# Designing a minibinder for a SnoaL-like protein from Hyphomonas

The most distinctive residue at this site is a tryptophan, set on a helix with phenylalanines nearby. It belongs to the target, a SnoaL-like domain-containing protein from Hyphomonas, and our starting binder is an 82-residue miniprotein. The structures here are models, so read every effect on binding as a prediction, not a measurement.

Target sequence: MPRVHSIPSAQPRMLAMVPHRTPEAVVRGRIDAWVDAWSSDACATDMEVLRPLMGKGTLNMMSDFGSDIALSDSFDTYQAIWMPVLRETFRSWQVAIASDVDIRASQSLASAAYFTLFEGETHEGTAMIQRQAVSAVWEIQDGEWRLVQEHTSVDSEGRMA

Starting binder: MKYAIPAAFIVIAAVLKNAKDDDSEVEEDEVTAKWKRKGDKLHVTVKYKNSGKIEKFTIDISKDEGEYKDGKTPFTIRKPKK

In the starting model, the binder's first helix puts F9 against that tryptophan, target W82. The binder's fourth strand pairs with target A127 and I129, while other binder residues touch the target loop around S67 and D68. Each mutant is made from, and compared with, the best design so far, which I'll call the template. All changes are to the binder.

## The fourth strand and the N-terminal region

Take P74→Y first: predicted binding goes down. P74 lies in the fourth strand, where its backbone hydrogen-bonds to target Q130. With tyrosine there, the model cannot place the binder reliably, so there are no new contacts to inspect. Proline restricts the backbone, and losing that restraint may matter more than gaining an aromatic ring.

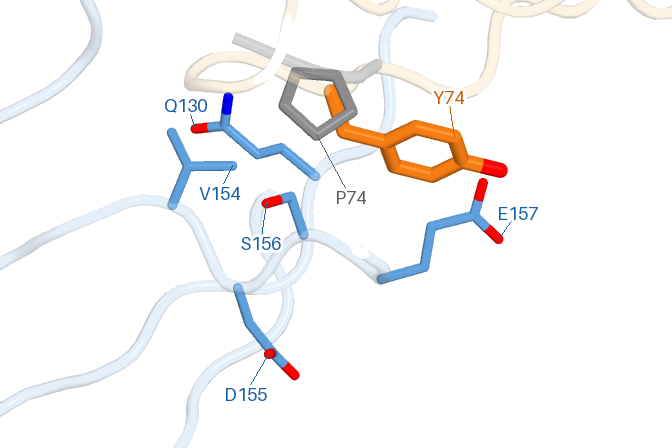
P74→Y near target Q130, V154 and D155, with the old side chain in gray, the new one in orange and target residues in blue. Only one of the repeated predictions is pictured each time, with dashes for its possible hydrogen bonds; only those that persist from model to model count as bonds in the text.

In the mutant with A4→M and I12→Q, predicted recognition of the target is far poorer. A4, in the N-terminal loop, rests on target D68, and I12, in the first helix, rests on target M128. The mutant has no dependable docking position. A polar glutamine seems a poor partner for methionine, but the bulkier M4 could also be responsible.

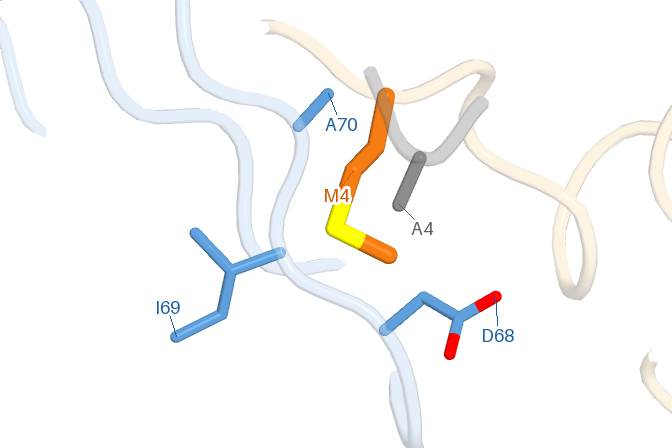
A4→M beside target D68, I69 and A70.

The mutant combining A4→G and I10→T is predicted to perform on par with the template. G4 trades packing on target D68 for a backbone hydrogen bond with target I69. In the helix, T10 hydrogen-bonds to target T89, whereas I10 packs on target V85. Binder Y3 also loses target T77 and I81. The polar gains may offset the lost packing, and neither change is kept.

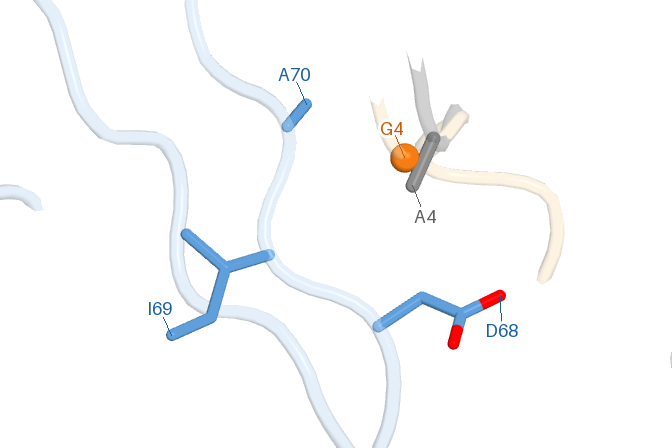
A4→G beside target D68, I69 and A70.

Following I12→V, modelled binding is reduced. Valine is still hydrophobic but one carbon shorter, and the complex no longer settles into a credible arrangement. With this position tested alone, a reasonable inference is that it needs enough nonpolar reach to meet target M128. That would fit the glutamine mutant too.

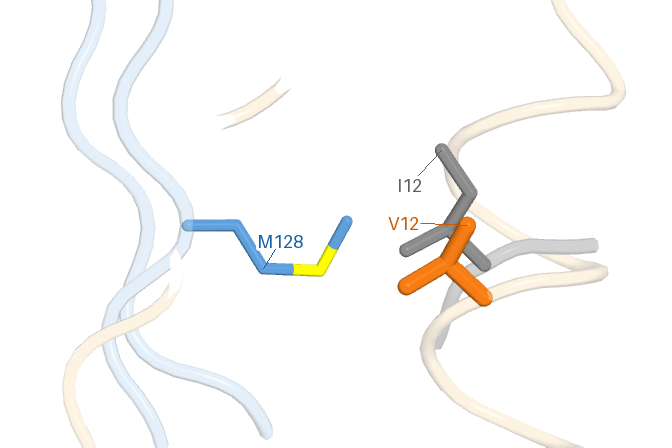
I12→V next to target M128.

## The edges of the interface

If Y48→H and P80→S are made together, the binder is expected to bind about equally well. Y48, in the second strand, leans on target S67, while the smaller histidine only grazes target S67 and D68. In the C-terminal loop, P80 covers target G125 and T126, and serine keeps just G125.

Elsewhere, binder R78 stops packing on target I129, but binder K53 gains a hydrogen bond to the target's S67 backbone and a salt bridge with its D68. These may compensate for the losses. The template stays as it is.

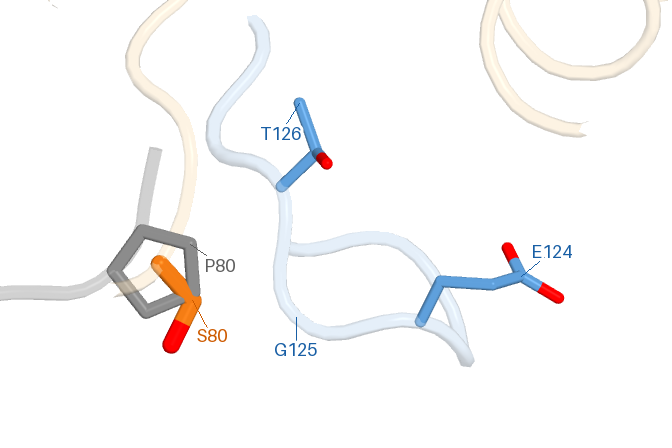
P80→S by target E124, G125 and T126.

With G71→K in place, the binder is predicted to bind better. Neither glycine nor lysine at this fourth-strand position holds a steady contact with the target, so the contacts don't explain the gain. K71 goes into the template.

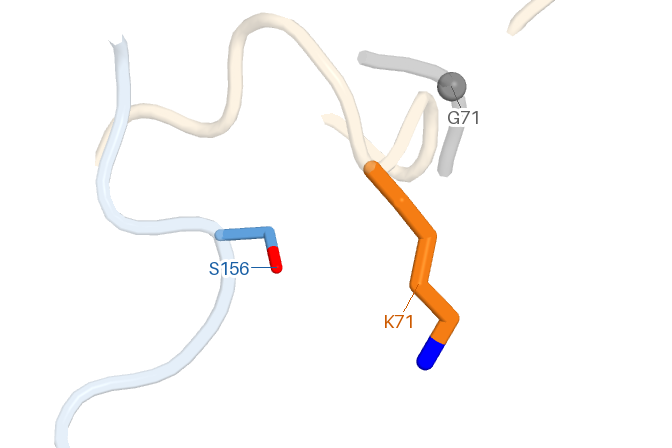
G71→K near target S156, with the old binder laid onto the new pose.

## The aromatic patch

For F9→W, predicted binding goes down. Binder F9 sits among target F65, W82, F90 and F118, an aromatic cluster that suits a flat, nonpolar ring. Tryptophan keeps these partners and adds target V85. Binder F75 also reaches target F118, while binder Y48 loses target D68. The bigger ring may nudge the binder out of its preferred seating, and extra contacts alone clearly don't guarantee a better prediction.

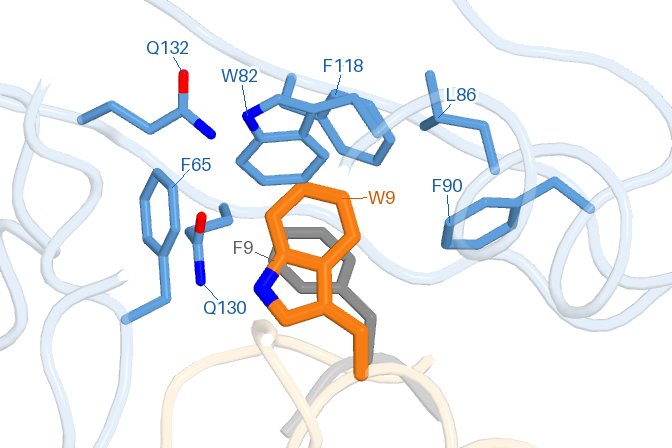
F9→W among target F65, W82, F90 and F118.

In the F9→I plus K17→N mutant, modelled recognition is poorer. I9 keeps target W82 and F90 and picks up V85 and T89, but loses F65 and F118. Further along the helix, neutral N17 still touches target E124 but cannot form the salt bridge that K17 makes. Either the missing ring or the missing charge could account for the drop.

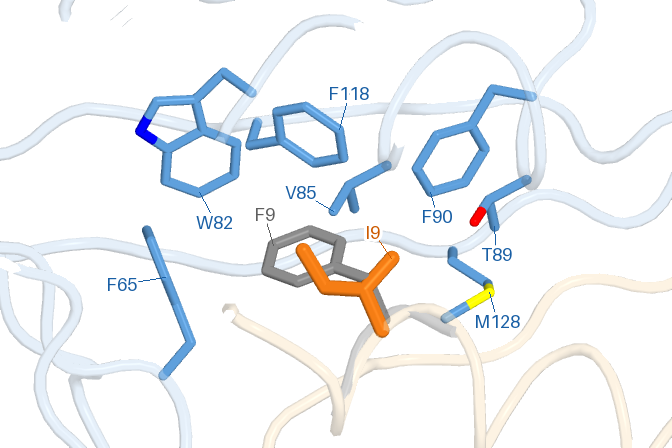
F9→I among target F65, W82, V85, T89, F90 and F118.

## The paired strand and neighbouring surfaces

The mutant carrying A14→R and T76→I is predicted to perform worse than the template. A14, in the first helix, has no lasting target contact, whereas arginine forms a salt bridge with target E88. In the fourth strand, I76 keeps threonine's backbone pairing with target I129, but its side chain packs on target M160 instead of I129. Both new contacts look chemically sensible, so the cause of the decline is unclear.

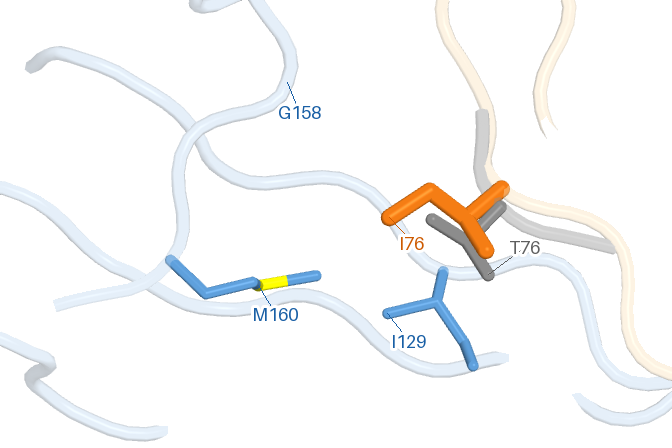
T76→I near target I129, G158 and M160.

Following E25→D and T76→I together, predicted binding is enhanced. Binder loop position 25 makes no steady target contact with either acid. This time I76 packs on both target I129 and M160, a good nonpolar match, and retains the backbone pairing.

The whole binder also shifts. Its I5, P6 and A8 gain target V85, A70 and F65, respectively. Its P6 and I10 leave target V85, and its F9 leaves target F118. Neither change can take the credit alone, and both join the template.

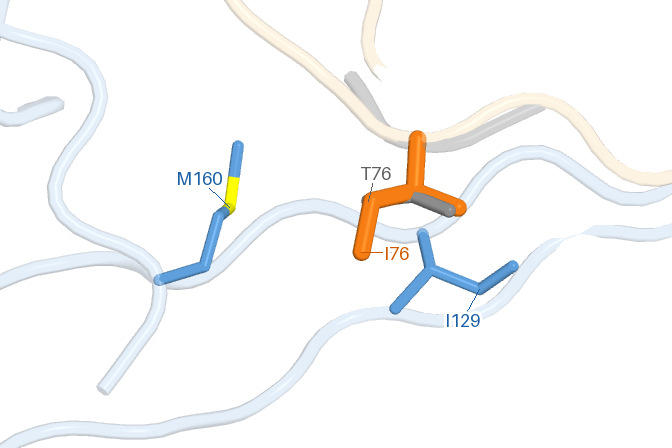
T76→I beside target I129 and M160.

If F9→W is made on this template, the binder should bind about equally well, according to the model. Here F9 touches target F65, W82, V85, T89 and F90. Tryptophan swaps V85 and T89 for target F118 and M128.

Along the target's F65–D68 loop, binder W35 and E67 gain contacts while binder A8 and T73 lose hydrogen bonds. The shifted pose perhaps accommodates the larger ring more easily, but there is no predicted advantage, and F9 stays.

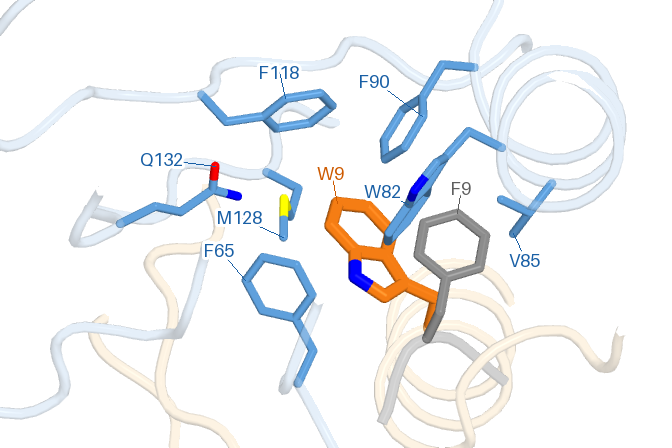
F9→W among target F65, W82, F90, F118 and M128.

With P80→K in place, the binder is predicted to bind far worse. Proline lies against target G125 and T126, while lysine merely brushes target E121 and G125, with no salt bridge to show for its charge. The binder moves, with P6 gaining target I81 and V85 and F9 regaining target F118. Meanwhile binder I5, P6 and A8 lose their holds on target V85, A70 and S67, respectively. A long, flexible side chain seems ill suited to lying close against this part of the target.

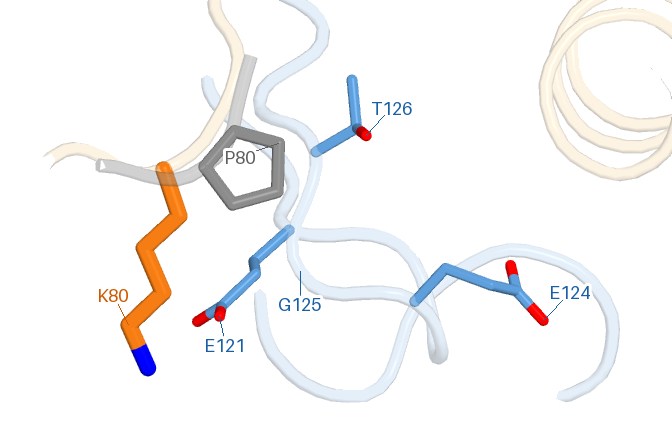
P80→K by target E121, E124, G125 and T126.

## The loops and the ends of the fourth strand

For K71→G, a return to the starting residue, predicted binding goes up. In the current template K71 packs on target G66 and S67, which glycine hardly touches. Its neighbours engage that loop instead. The backbones of binder K69 and D70 hydrogen-bond to target S67, and binder K72 makes a backbone-to-backbone bond with target G66, although binder A8 loses its bond to S67.

Glycine may give this stretch the room or flexibility to approach the target. Since lysine is favored in the earlier background, the preference seems to depend on the pose. G71 is carried forward.

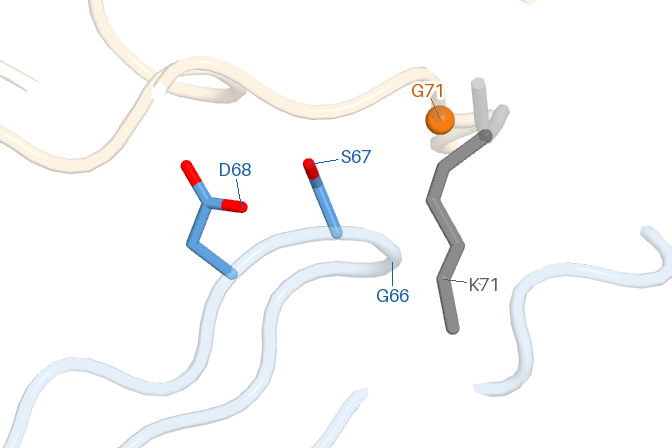
K71→G beside target G66, S67 and D68.

In the P80→N mutant, predicted recognition is far poorer. Proline's packing on target G125 and T126 gives way to a complex too uncertain to interpret. Both asparagine and lysine fare badly here, while serine is tolerated in an earlier double mutant. That suggests a need for a compact side chain, though the backgrounds differ.

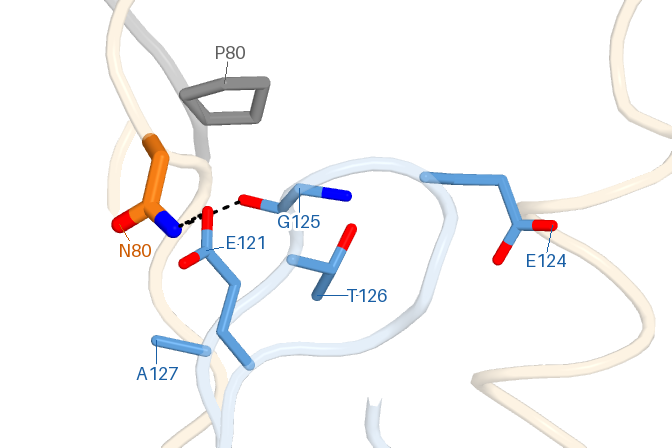
P80→N near target E124, G125, T126 and A127.

The Y68→F mutant performs on par with the template in the predictions. This binder loop residue hydrogen-bonds to target D68 through its backbone, so removing the side-chain hydroxyl leaves the bond intact. Binder I5 loses target V85 at no evident cost. The template keeps Y68.

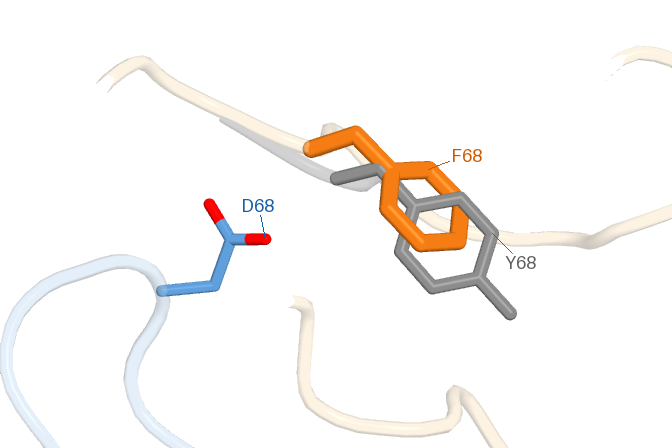
Binder Y68→F next to target D68.

Following I76→T, modelled binding is essentially unaltered. In this template, isoleucine and threonine both pair through the backbone with target I129 and pack on it, and neither reaches target M160. Both are beta-branched and suit a strand, which may be all the position needs. This is also a reason not to credit the earlier gain to isoleucine alone. I76 stays.

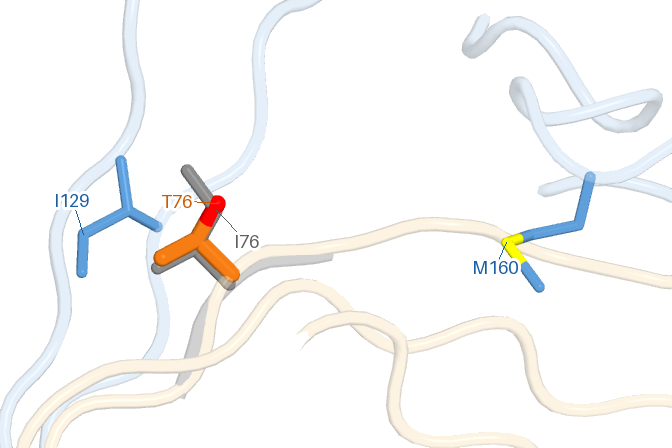
I76→T beside target I129 and M160.

If P74→A is made, the binder is expected to bind far worse. In this template P74 packs on target V154, D155 and G158 as well as hydrogen-bonding to target Q130. With alanine, no trustworthy bound structure emerges. A small replacement and a large one both lower predicted binding, which points to proline's ring shape and backbone restraint more than to size.

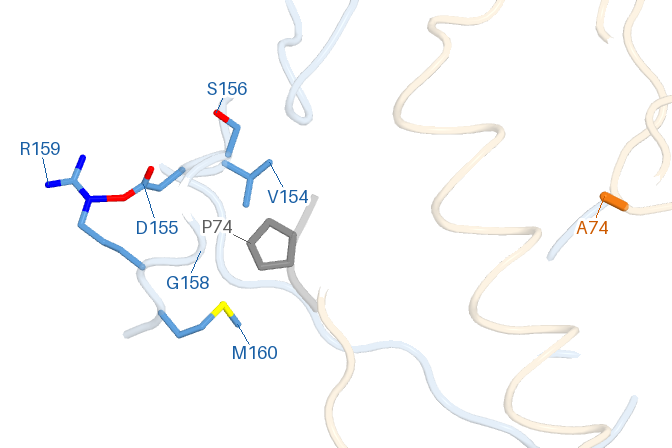
P74→A near target V154, D155 and G158, with the mutant laid onto the earlier design's pose.

With Y3→F in place, predicted binding is about the same. Y3, in the N-terminal loop, lies on target helix residues T77 and I81. Phenylalanine keeps both and adds target A80, so the ring appears to do the work without the hydroxyl. The change is not adopted.

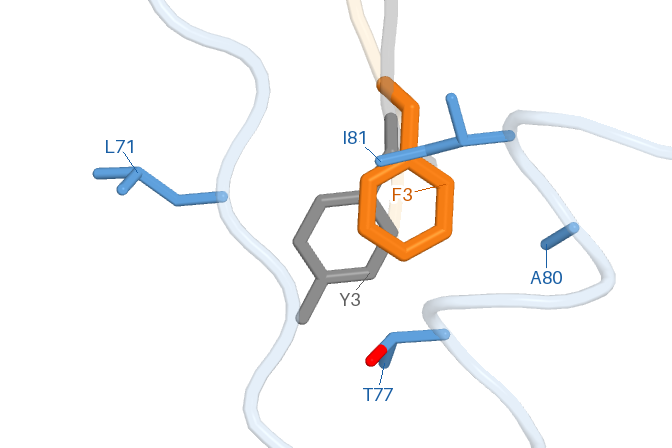
Y3→F against target T77, A80 and I81.

## The whole interface

The best design is the template that results from K71→G. It differs from the start only by E25→D and T76→I, yet its predicted binding is far better and its interface is modelled with confidence.

Final binder: MKYAIPAAFIVIAAVLKNAKDDDSDVEEDEVTAKWKRKGDKLHVTVKYKNSGKIEKFTIDISKDEGEYKDGKTPFIIRKPKK

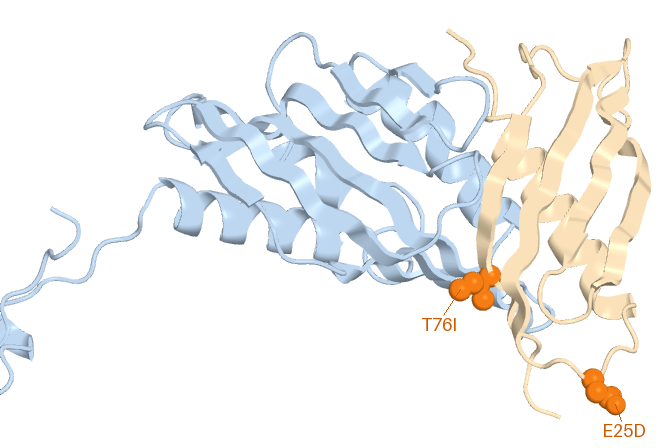
The final complex, with the target in pale blue, the binder in pale orange and side chains that differ from the start as orange spheres.

The predictions favor a binder that covers the target's hydrophobic patch and pairs with its strand. For the patch, that means an aromatic ring at binder position 9 against target F65, W82 and V85, with phenylalanine at least as good as tryptophan. Isoleucine is favored at binder position 12 against target M128, and binder L16 adds packing on target F90, T122 and M128. Either tyrosine or phenylalanine serves at binder position 3.

Along the strand, the models favor backbone bonds from binder positions 76 and 78 to target I129 and A127, with isoleucine or threonine at 76. Prolines are preferred at both flanks, with binder P74 by target Q130 and V154, and binder P80 on target G125 and T126. Binder R78 and K20 form salt bridges with target E119 and E124, though neither is tested by a change. In the final pose, glycine at binder position 71 goes with close backbone bonding to the target's G66–D68 loop.

The predictions argue against replacing P74, shortening I12, or putting lysine or asparagine at position 80. They also argue against choosing a side chain just because it adds contacts, since the same change can fare differently once the binder shifts.